# Nanobody mutations against ribosomal RNA small subunit methyltransferase G

The target is ribosomal RNA small subunit methyltransferase G from Acidithiobacillaceae.

Target sequence: MDGNALRQSLDQGLLAMDLDQEISPQARERLLRYLAELMSWNRTHNLTAIRDPSAAVYRHLLDSMALLPFLPKDRPVYDIGSGAGLPGIPLAVARPQQPFVLVEPAGKRVAFLRHVLSLLGLEQVEVRAQRAEELRYVDGMVLVSRATAELAEFLVMTQSCLQPGVALLLAKGPSWAEEMSRLPPDWAARFVAQPLTVPGQPPRFALCAELESAASSSHWSVPPAVGIL

Starting nanobody, numbered sequentially along the chain: QVQLVESGGGLVQAGGSLRLSCVVSGSISGVYQTGWYRQAPGKQRELVAAISSSGSTYYVDSVKGRFTISKDNAKKTVYLQMNSLKPEDTADYFCNLLRLRTRSENVWGQGTQVTVSS

Predicted structure:
Amino acid sequence: MDGNALRQSLDQGLLAMDLDQEISPQARERLLRYLAELMSWNRTHNLTAIRDPSAAVYRHLLDSMALLPFLPKDRPVYDIGSGAGLPGIPLAVARPQQPFVLVEPAGKRVAFLRHVLSLLGLEQVEVRAQRAEELRYVDGMVLVSRATAELAEFLVMTQSCLQPGVALLLAKGPSWAEEMSRLPPDWAARFVAQPLTVPGQPPRFALCAELESAASSSHWSVPPAVGIL
Amino acid sequence: QVQLVESGGGLVQAGGSLRLSCVVSGSISGVYQTGWYRQAPGKQRELVAAISSSGSTYYVDSVKGRFTISKDNAKKTVYLQMNSLKPEDTADYFCNLLRLRTRSENVWGQGTQVTVSS
């Protein structure tokens, strides 16, 4: 599929998702350039299992953009287990005034991330070559992920960050309800599942939580037993 | 500020119908999606149906074909038509509204109880 067809697929997908007014023509060019680099590096670095560029428009670019309506503004965003930069790089392209941190321990993936950030001129994005367990709490953090880790495992991995004022935005498949059922009830009550609709794709969901962000939640603390739940 | 008020709940026999309403007070500018959630006693709150600003709809499998979400922008109201009700549909039903613009605001109503007797 040529570059015009990929652009048309992206444009049609954004329109169908009610995001056409949120993503400028310049941002769309950056998304397609990111995708081209991902496909190119993937031939030698196995960054993603998706090798068809037209499928990658839907399963990578549009899947990442589906999180944008739920992403809090004006707060630092941490893409946990960023991998090839998903969803972090597409979201950062859409939010050039918002700071992003891509957390990824694997050296080959880090090399790709740094290359792409330089190529796209995304100066608001930082790569941290470290494990999620090594992150420190920052007031107002938004933790995002589309990694496959189970929800309970994700909470254990990020527990050092789970303080009042932190938000979670986690992309999940249909198993989200089963994963939620394994959490303590007070933790499960923090999450709201919102549908993510990408044309022609299986249903996915955003699990959204705001830790002690509401006026009625003045005395929230990190549960002492945030471990294997 | 935006507030949501649900109405239309009640007691109904299995096989019956109810229509829930969610009235939005305040501006609907920047609304991306509205939805209905439900919570049975001792259970997690679950998504039931959602409708986007452009009218695209989503339904959880357990209600598909029986429930219909719709909106009337002139009345600032979102509806849930519930047909062929089952005892398993018994729950508190909550309206939810998500806004895109100046705040990532996720607004909830107070809920309306639906009880389906066998």
């Amino acid at each position: 599929m040529d570059g015009n067809a990929l652009r048309q697929s992206l444009d049609q997908g954004l329109l169908a998702m009610d995001l056409d007014q949120e993503i400028s023509p310049q941002a769309r060019e950056r998304l397609l350039r990111y995708l081209a680099e991902l496909m190119s590096w993937n031939r030698t670095h196995n960054l993603t299992a998706i090798r068809d560029p037209s499928a990658a428009v839907y399963r990578h670019l549009l899947d990442s953009m589906a999180l944008l309506p739920f992403l809090p503004k004006d707060r630092p965003v941490y893409d946990i287990g960023s991998g090839a930069g998903l969803p972090g790089i597409p979201l950062a392209v859409a939010r050039p005034q918002q700071p992003f941190v891509l957390v990824e321990p694997a050296g080959k993936r880090v090399a790709f991330l740094r290359h792409v950030l330089s190529l796209l001129g995304l100066e608001q994005v930082e790569v941290r070559a470290q494990r999620a367990e090594e992150l420190r709490y920052v007031d107002g953090m938004v933790l995002v992920s589309r990694a496959t880790a189970e929800l309970a495992e994700f909470l254990v991995m990020t527990q050092s960050c789970l303080q009042p004022g932190v938000a979670l935005l986690l992309a999940k498949g249909p198993s989200w309800a089963e994963e939620m059922s394994r959490l303590p009830p007070d933790w499960a009550a923090r999450f709201v599942a919102q549908p993510l609709t990408v044309p022609g794709q299986p249903p996915r969901f955003a699990l959204c939580a705001e830790l002690e962000s509401a006026a009625s939640s003045s005395h929230w603390s990190v549960p002492p037993a945030v471990g294997i739940l | 500020q935006v507030q949501l008020v649900e109405s239309g709940g009640g007691l109904v026999q299995a096989g019956g119908s109810l229509r829930l309403s969610c009235v939005v007070s305040g501006s609907i500018s920047g609304v991306y999606q509205t939805g209905w959630y439900r919570q049975a006693p001792g259970k997690q709150r679950e998504l039931v149906a959602a409708i986007s600003s452009s009218g695209s709809t989503y339904y959880v499998d357990s209600v598909k074909g029986r429930f219909t979400i719709s909106k009337d922008n002139a009345k600032k109201t979102v509806y849930l038509q519930m047909n062929s009700l089952k005892p398993e549909d018994t729950a508190d039903y909550f309206c939810n509204l998500l806004r895109l613009r100046t705040r990532s605001e996720n607004v909830w109503g107070q809920g309306t109880q639906v009880t389906v007797s066998s």

All structures and binding outcomes here come from prediction, and none is measured.

## Trial 1: Positions 96 and 106

The binder's CDR3 takes valine in place of Asn96, which hydrogen-bonds to target Gln194, and glycine in place of Asn106, which grazes target Val192 and Gln194. Predicted affinity falls sharply, and the starting sequence remains the parent. The model cannot place the variant reliably. Valine cannot keep the hydrogen bond and glycine may loosen the loop, so either could be responsible.

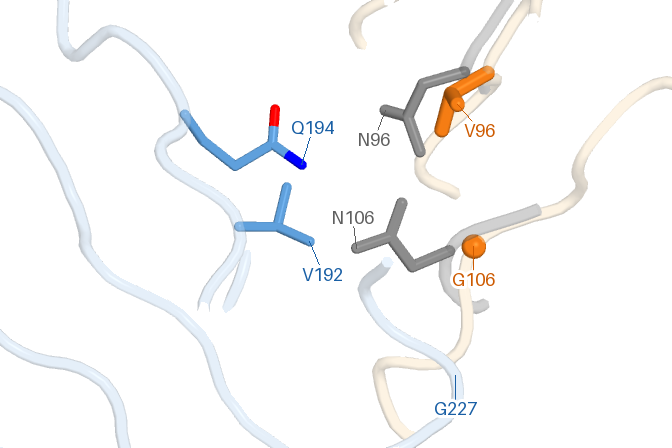
Valine at 96 and glycine at 106 near target Val192 and Gln194, with old side chains gray, new ones orange and target residues blue. Throughout, dashed lines are the polar contacts of just the one model drawn; the text counts only contacts that most of the models share.

## Trial 2: Position 98

Isoleucine goes in place of CDR3 Leu98, which rests on target Pro69 and Phe70. The variant is more likely to bind, by the model, and becomes the parent sequence. Ile98 keeps the same partners, while binder Arg101 gains a hydrogen bond to target Gln21 and binder Ala50 leaves target Pro195. Branching nearer the backbone may steady the loop on this nonpolar patch.

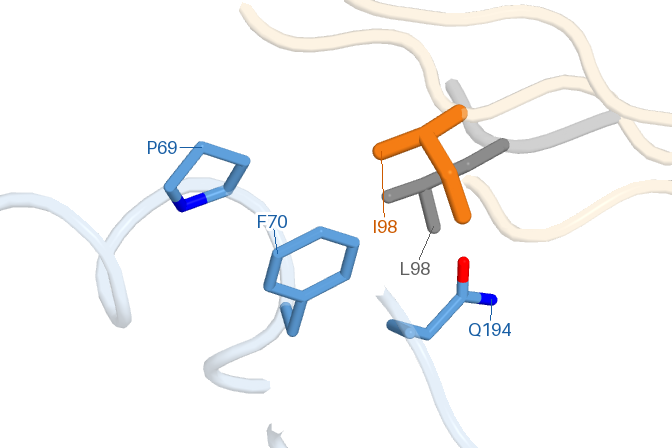
Isoleucine at 98 beside target Pro69, Phe70 and Gln194.

## Trial 3: Position 52

This trial puts leucine in place of CDR2 Ser52, a hydrogen-bond partner of target Asp18. The mutation is predicted to diminish binding greatly and is discarded. No dependable complex emerges. A bulky hydrocarbon is probably a poor substitute for a small hydroxyl beside a carboxylate.

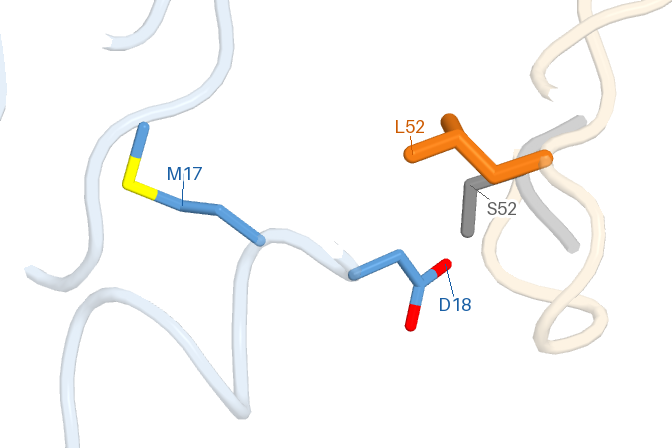
Leucine at 52 near target Met17 and Asp18.

## Trial 4: Positions 100 and 102

CDR3 receives isoleucine in place of Leu100, which lies against target Glu22 and Pro69, and arginine in place of Thr102, which brushes target Lys73. Predicted affinity rises, and both mutations join the parent sequence. Each new residue touches what its predecessor did, and binder framework Gln44 now meets target Ala188. These contacts neither explain the gain nor single out one mutation.

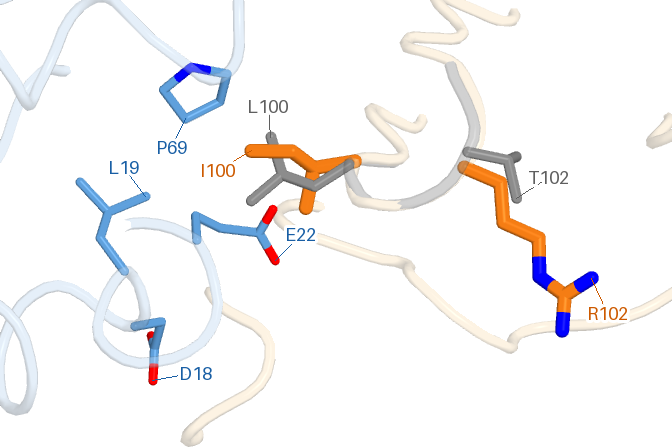
Isoleucine at 100 and arginine at 102, with target Asp18, Leu19, Glu22 and Pro69.

## Trial 5: Positions 58 and 101

Phenylalanine in place of CDR2 Tyr58 comes with leucine in place of CDR3 Arg101. The tyrosine covers target Pro195 and Phe205. The arginine touches target Gln21, forms a salt bridge with Glu22 and hydrogen-bonds through its backbone to Lys73. In the prediction, the pair scores far below the parent sequence and is dropped. Its placement is uncertain. Losing the salt bridge is a plausible cause, though the missing tyrosine hydroxyl may also matter.

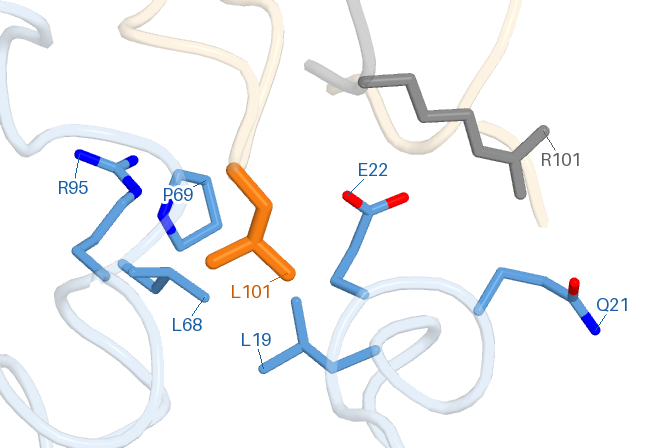
Leucine at 101 near target Gln21, Glu22 and Pro69, with the variant laid onto the earlier design's pose.

## Trial 6: Position 104

The mutation is isoleucine in place of CDR3 Ser104, which only skims target Pro69, Leu71, Lys73 and Arg95. It is predicted to boost binding and is carried forward.

The nanobody shifts on the target. Ile104 settles against target Pro72, Ala167 and Cys208, and its backbone hydrogen-bonds to Glu210. Binder Ile98 reaches target Cys208 and binder Ile100 reaches target Phe70 and Leu71, while binder Tyr32 lets go of target residues 17 to 19. The larger side chain appears to anchor CDR3 in a hydrophobic recess that serine could not fill.

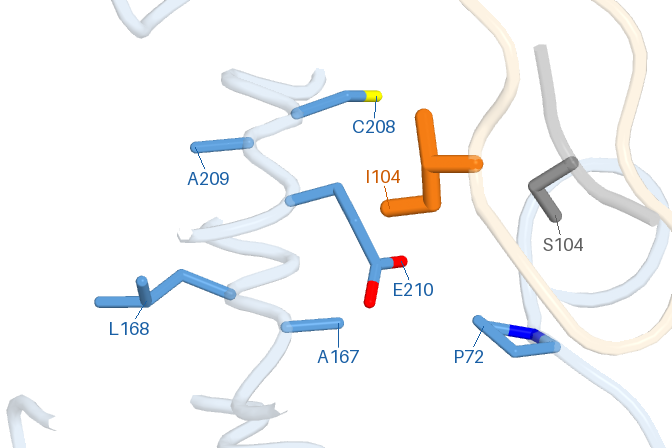
Isoleucine at 104 among target Pro72, Ala167, Cys208 and Glu210, with the old binder laid onto the new pose.

## Trial 7: Position 33

Next comes asparagine in place of CDR1 Gln33, which leans on target Pro195. By the model, this variant is more likely to bind, so it becomes the parent sequence. Asn33 makes only glancing contact with target Phe70 and Gln194, and binder Tyr58 picks up target Pro203. The shorter amide may ease the fit, but the contacts offer little explanation.

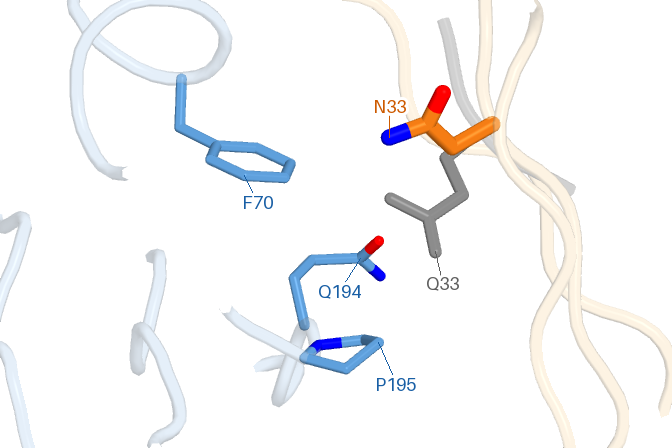
Asparagine at 33 near target Phe70, Gln194 and Pro195.

## Trial 8: Positions 100 and 104

The binder takes leucine in place of Ile100, which contacts target Phe70, Leu71 and Pro72, and asparagine in place of Ile104, which contacts target Pro72 and Cys208 and bonds through its backbone to Glu210. Predicted affinity falls steeply, and neither mutation is kept. The model finds no convincing arrangement. A polar amide likely suits the recess poorly, although leucine's different shape could contribute.

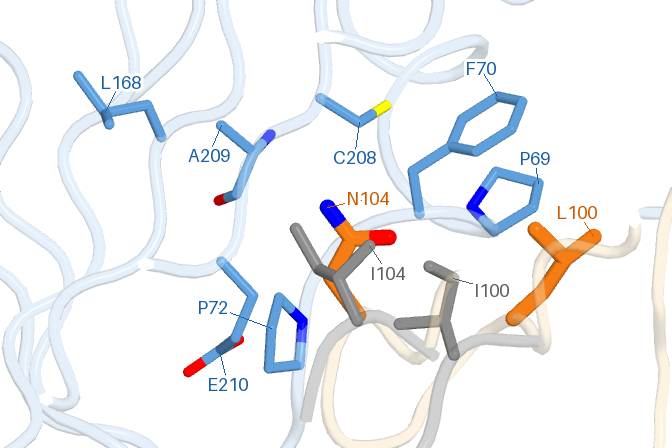
Leucine at 100 and asparagine at 104, with target Phe70, Pro72, Cys208 and Glu210.

## Trial 9: Positions 54 and 106

Lysine goes in place of CDR2 Ser54, which touches target Asp18, and tryptophan in place of CDR3 Asn106, which touches target Val192. Predicted affinity is essentially unchanged, and the parent sequence stands. Lys54 hydrogen-bonds to the backbone of target Asp18, and Trp106 spreads over target Arg190, Val192 and Ala209. Binder Tyr37 and Ser56 gain hydrogen bonds, while binder Tyr58 loses target Pro203. The added contacts may be worth little, or the mutations may offset each other.

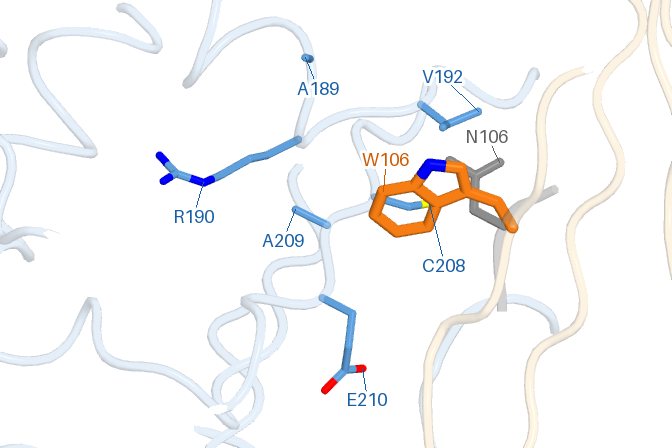
Tryptophan at 106 beside target Arg190, Val192 and Ala209.

## Trial 10: Positions 100 and 104

Here the binder has tyrosine in place of Ile100, which sits on target residues 70 to 72, and valine in place of Ile104, which lies between target Pro72 and Cys208. The combination is much less likely to bind, by the model, and is set aside. No trustworthy binding mode appears. Tyrosine may crowd its site, valine may underfill the recess, or both.

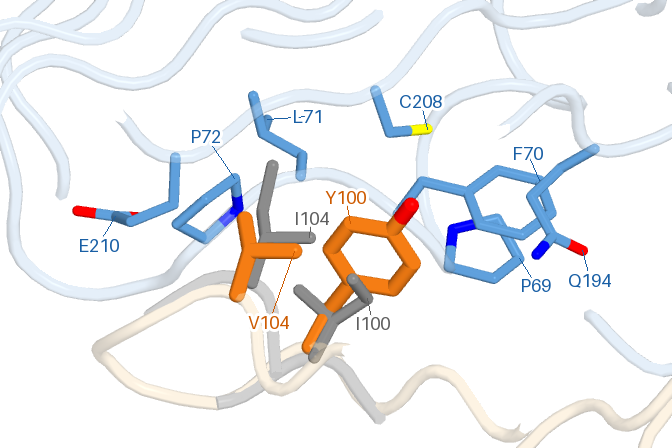
Tyrosine at 100 and valine at 104 near target Phe70, Leu71, Pro72 and Cys208.

## Trial 11: Positions 32 and 104

This trial pairs lysine in place of CDR1 Tyr32, now without a stable target contact, with leucine in place of Ile104, the binder's contact with target Pro72, Cys208 and Glu210. Predicted affinity rises, and both enter the parent sequence.

Lys32 lies against target Pro69 and Phe70, presumably using its hydrocarbon stem, and Leu104 preserves the isoleucine's contacts. Binder Asn33 and Ile98 also engage target Phe70, and Asn33 hydrogen-bonds to target Gln194, though binder Ile100 loses target Pro72. Fuller coverage of Phe70 may explain the gain, which cannot be assigned to either mutation alone.

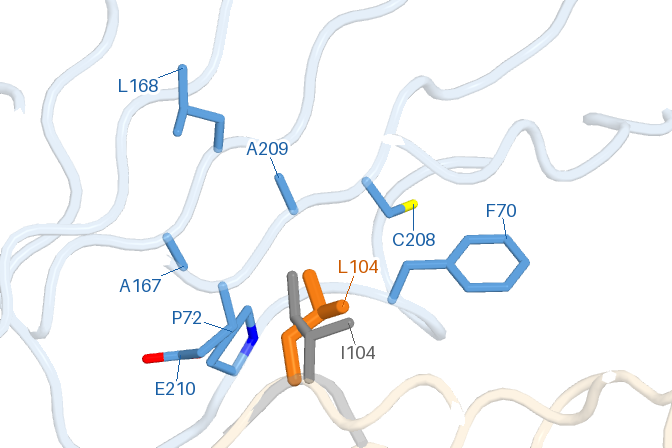
Leucine at 104 among target Pro72, Cys208 and Glu210.

## Trial 12: Position 106

Arginine goes in place of binder Asn106, which rests on target Val192. The variant scores well below the parent sequence in the model and is not retained. Arg106 touches target Arg190 and Val192 and hydrogen-bonds to the backbone of Ala189. However, binder Gln44, Leu47 and Ile98 lose target Ser181, Phe205 and Cys208, respectively. A positive charge beside Arg190 may unsettle the wider interface.

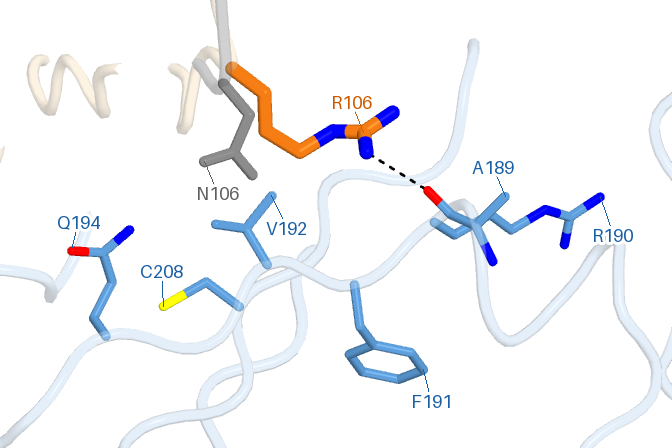
Arginine at 106 near target Ala189, Arg190 and Val192.

## Trial 13: Positions 33 and 106

The binder receives isoleucine in place of Asn33, which touches target Phe70 and hydrogen-bonds to Gln194, and phenylalanine in place of Asn106, the neighbor of target Val192. Together they are predicted to diminish binding markedly, leaving the parent sequence as it is.

Ile33 keeps target Phe70 but forfeits the hydrogen bond. Phe106 extends to target Cys208 and Ala209, while binder Ile98 loses target Cys208 and binder Lys32 loses target Phe70. Since tryptophan at 106 appears tolerated in trial 9, the lost amide at 33 is a reasonable but unproven suspect.

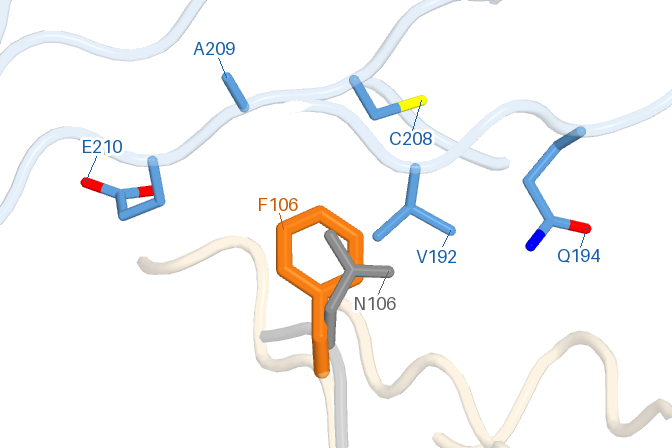
Phenylalanine at 106 beside target Val192, Cys208 and Ala209.

## Trial 14: Position 100

The mutation is methionine in place of binder Ile100, which contacts target Phe70. Predicted affinity falls a long way, and isoleucine stays. Met100 reaches target Leu71 and Pro72 as well as Phe70, and binder Asn96 hydrogen-bonds to target Gln194. Yet binder Leu104 loses target Pro72, and the backbone hydrogen bond between binder Arg101 and target Lys73 disappears. The long, flexible side chain seems to gain its contacts at its neighbors' expense.

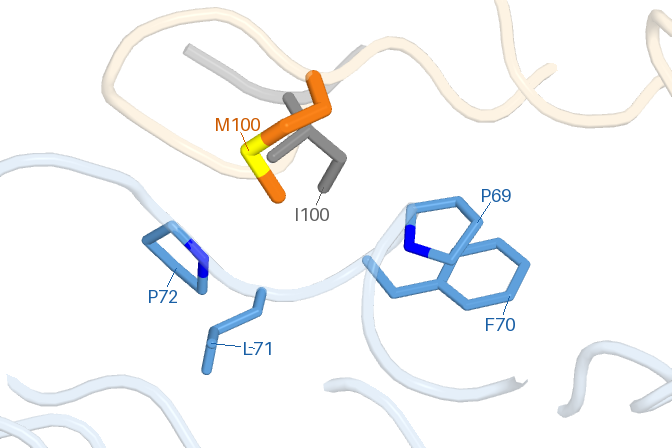
Methionine at 100 near target Pro69, Phe70, Leu71 and Pro72.

## The resulting design

The best design comes from trial 11 and carries Lys32, Asn33, Ile98, Ile100, Arg102 and Leu104. Its predicted affinity is far above that of the start, and the model is confident in its interface.

Final sequence: QVQLVESGGGLVQAGGSLRLSCVVSGSISGVKNTGWYRQAPGKQRELVAAISSSGSTYYVDSVKGRFTISKDNAKKTVYLQMNSLKPEDTADYFCNLIRIRRRLENVWGQGTQVTVSS

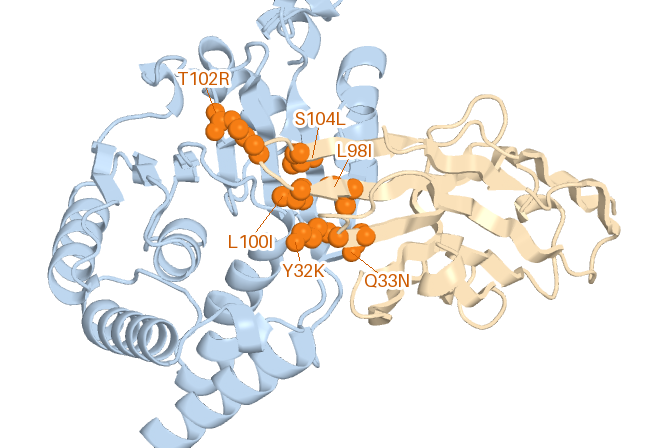
The whole final complex, with the target pale blue, the binder pale orange and side chains that differ from the start as orange spheres.

## What the predictions favor

The predictions favor branched hydrophobic side chains in CDR3: isoleucine at 98 and 100 against target Phe70, and leucine or isoleucine at 104 between target Pro72 and Cys208. Binder Lys32 helps cover Phe70, and a short amide at 33 bonds to target Gln194.

Around this core, binder Arg101 and Arg102 hydrogen-bond along target residues 73 to 75, and binder Arg103 forms a salt bridge with target Glu210. Binder Tyr37, Asn106 and Trp108 cover target Val192, while binder Leu47, Ala50 and Tyr58 supply nonpolar surface for target Pro195 and Phe205.

The clearest things to avoid are methionine at 100, arginine at 106 and, at least in the early pose, leucine at 52. Paired mutations also argue, less firmly, against polar or smaller residues at 104, tyrosine at 100, and nonpolar replacements at 33, 96 or 101. Extra contacts at one position do not ensure better predicted binding, especially when they come with losses elsewhere.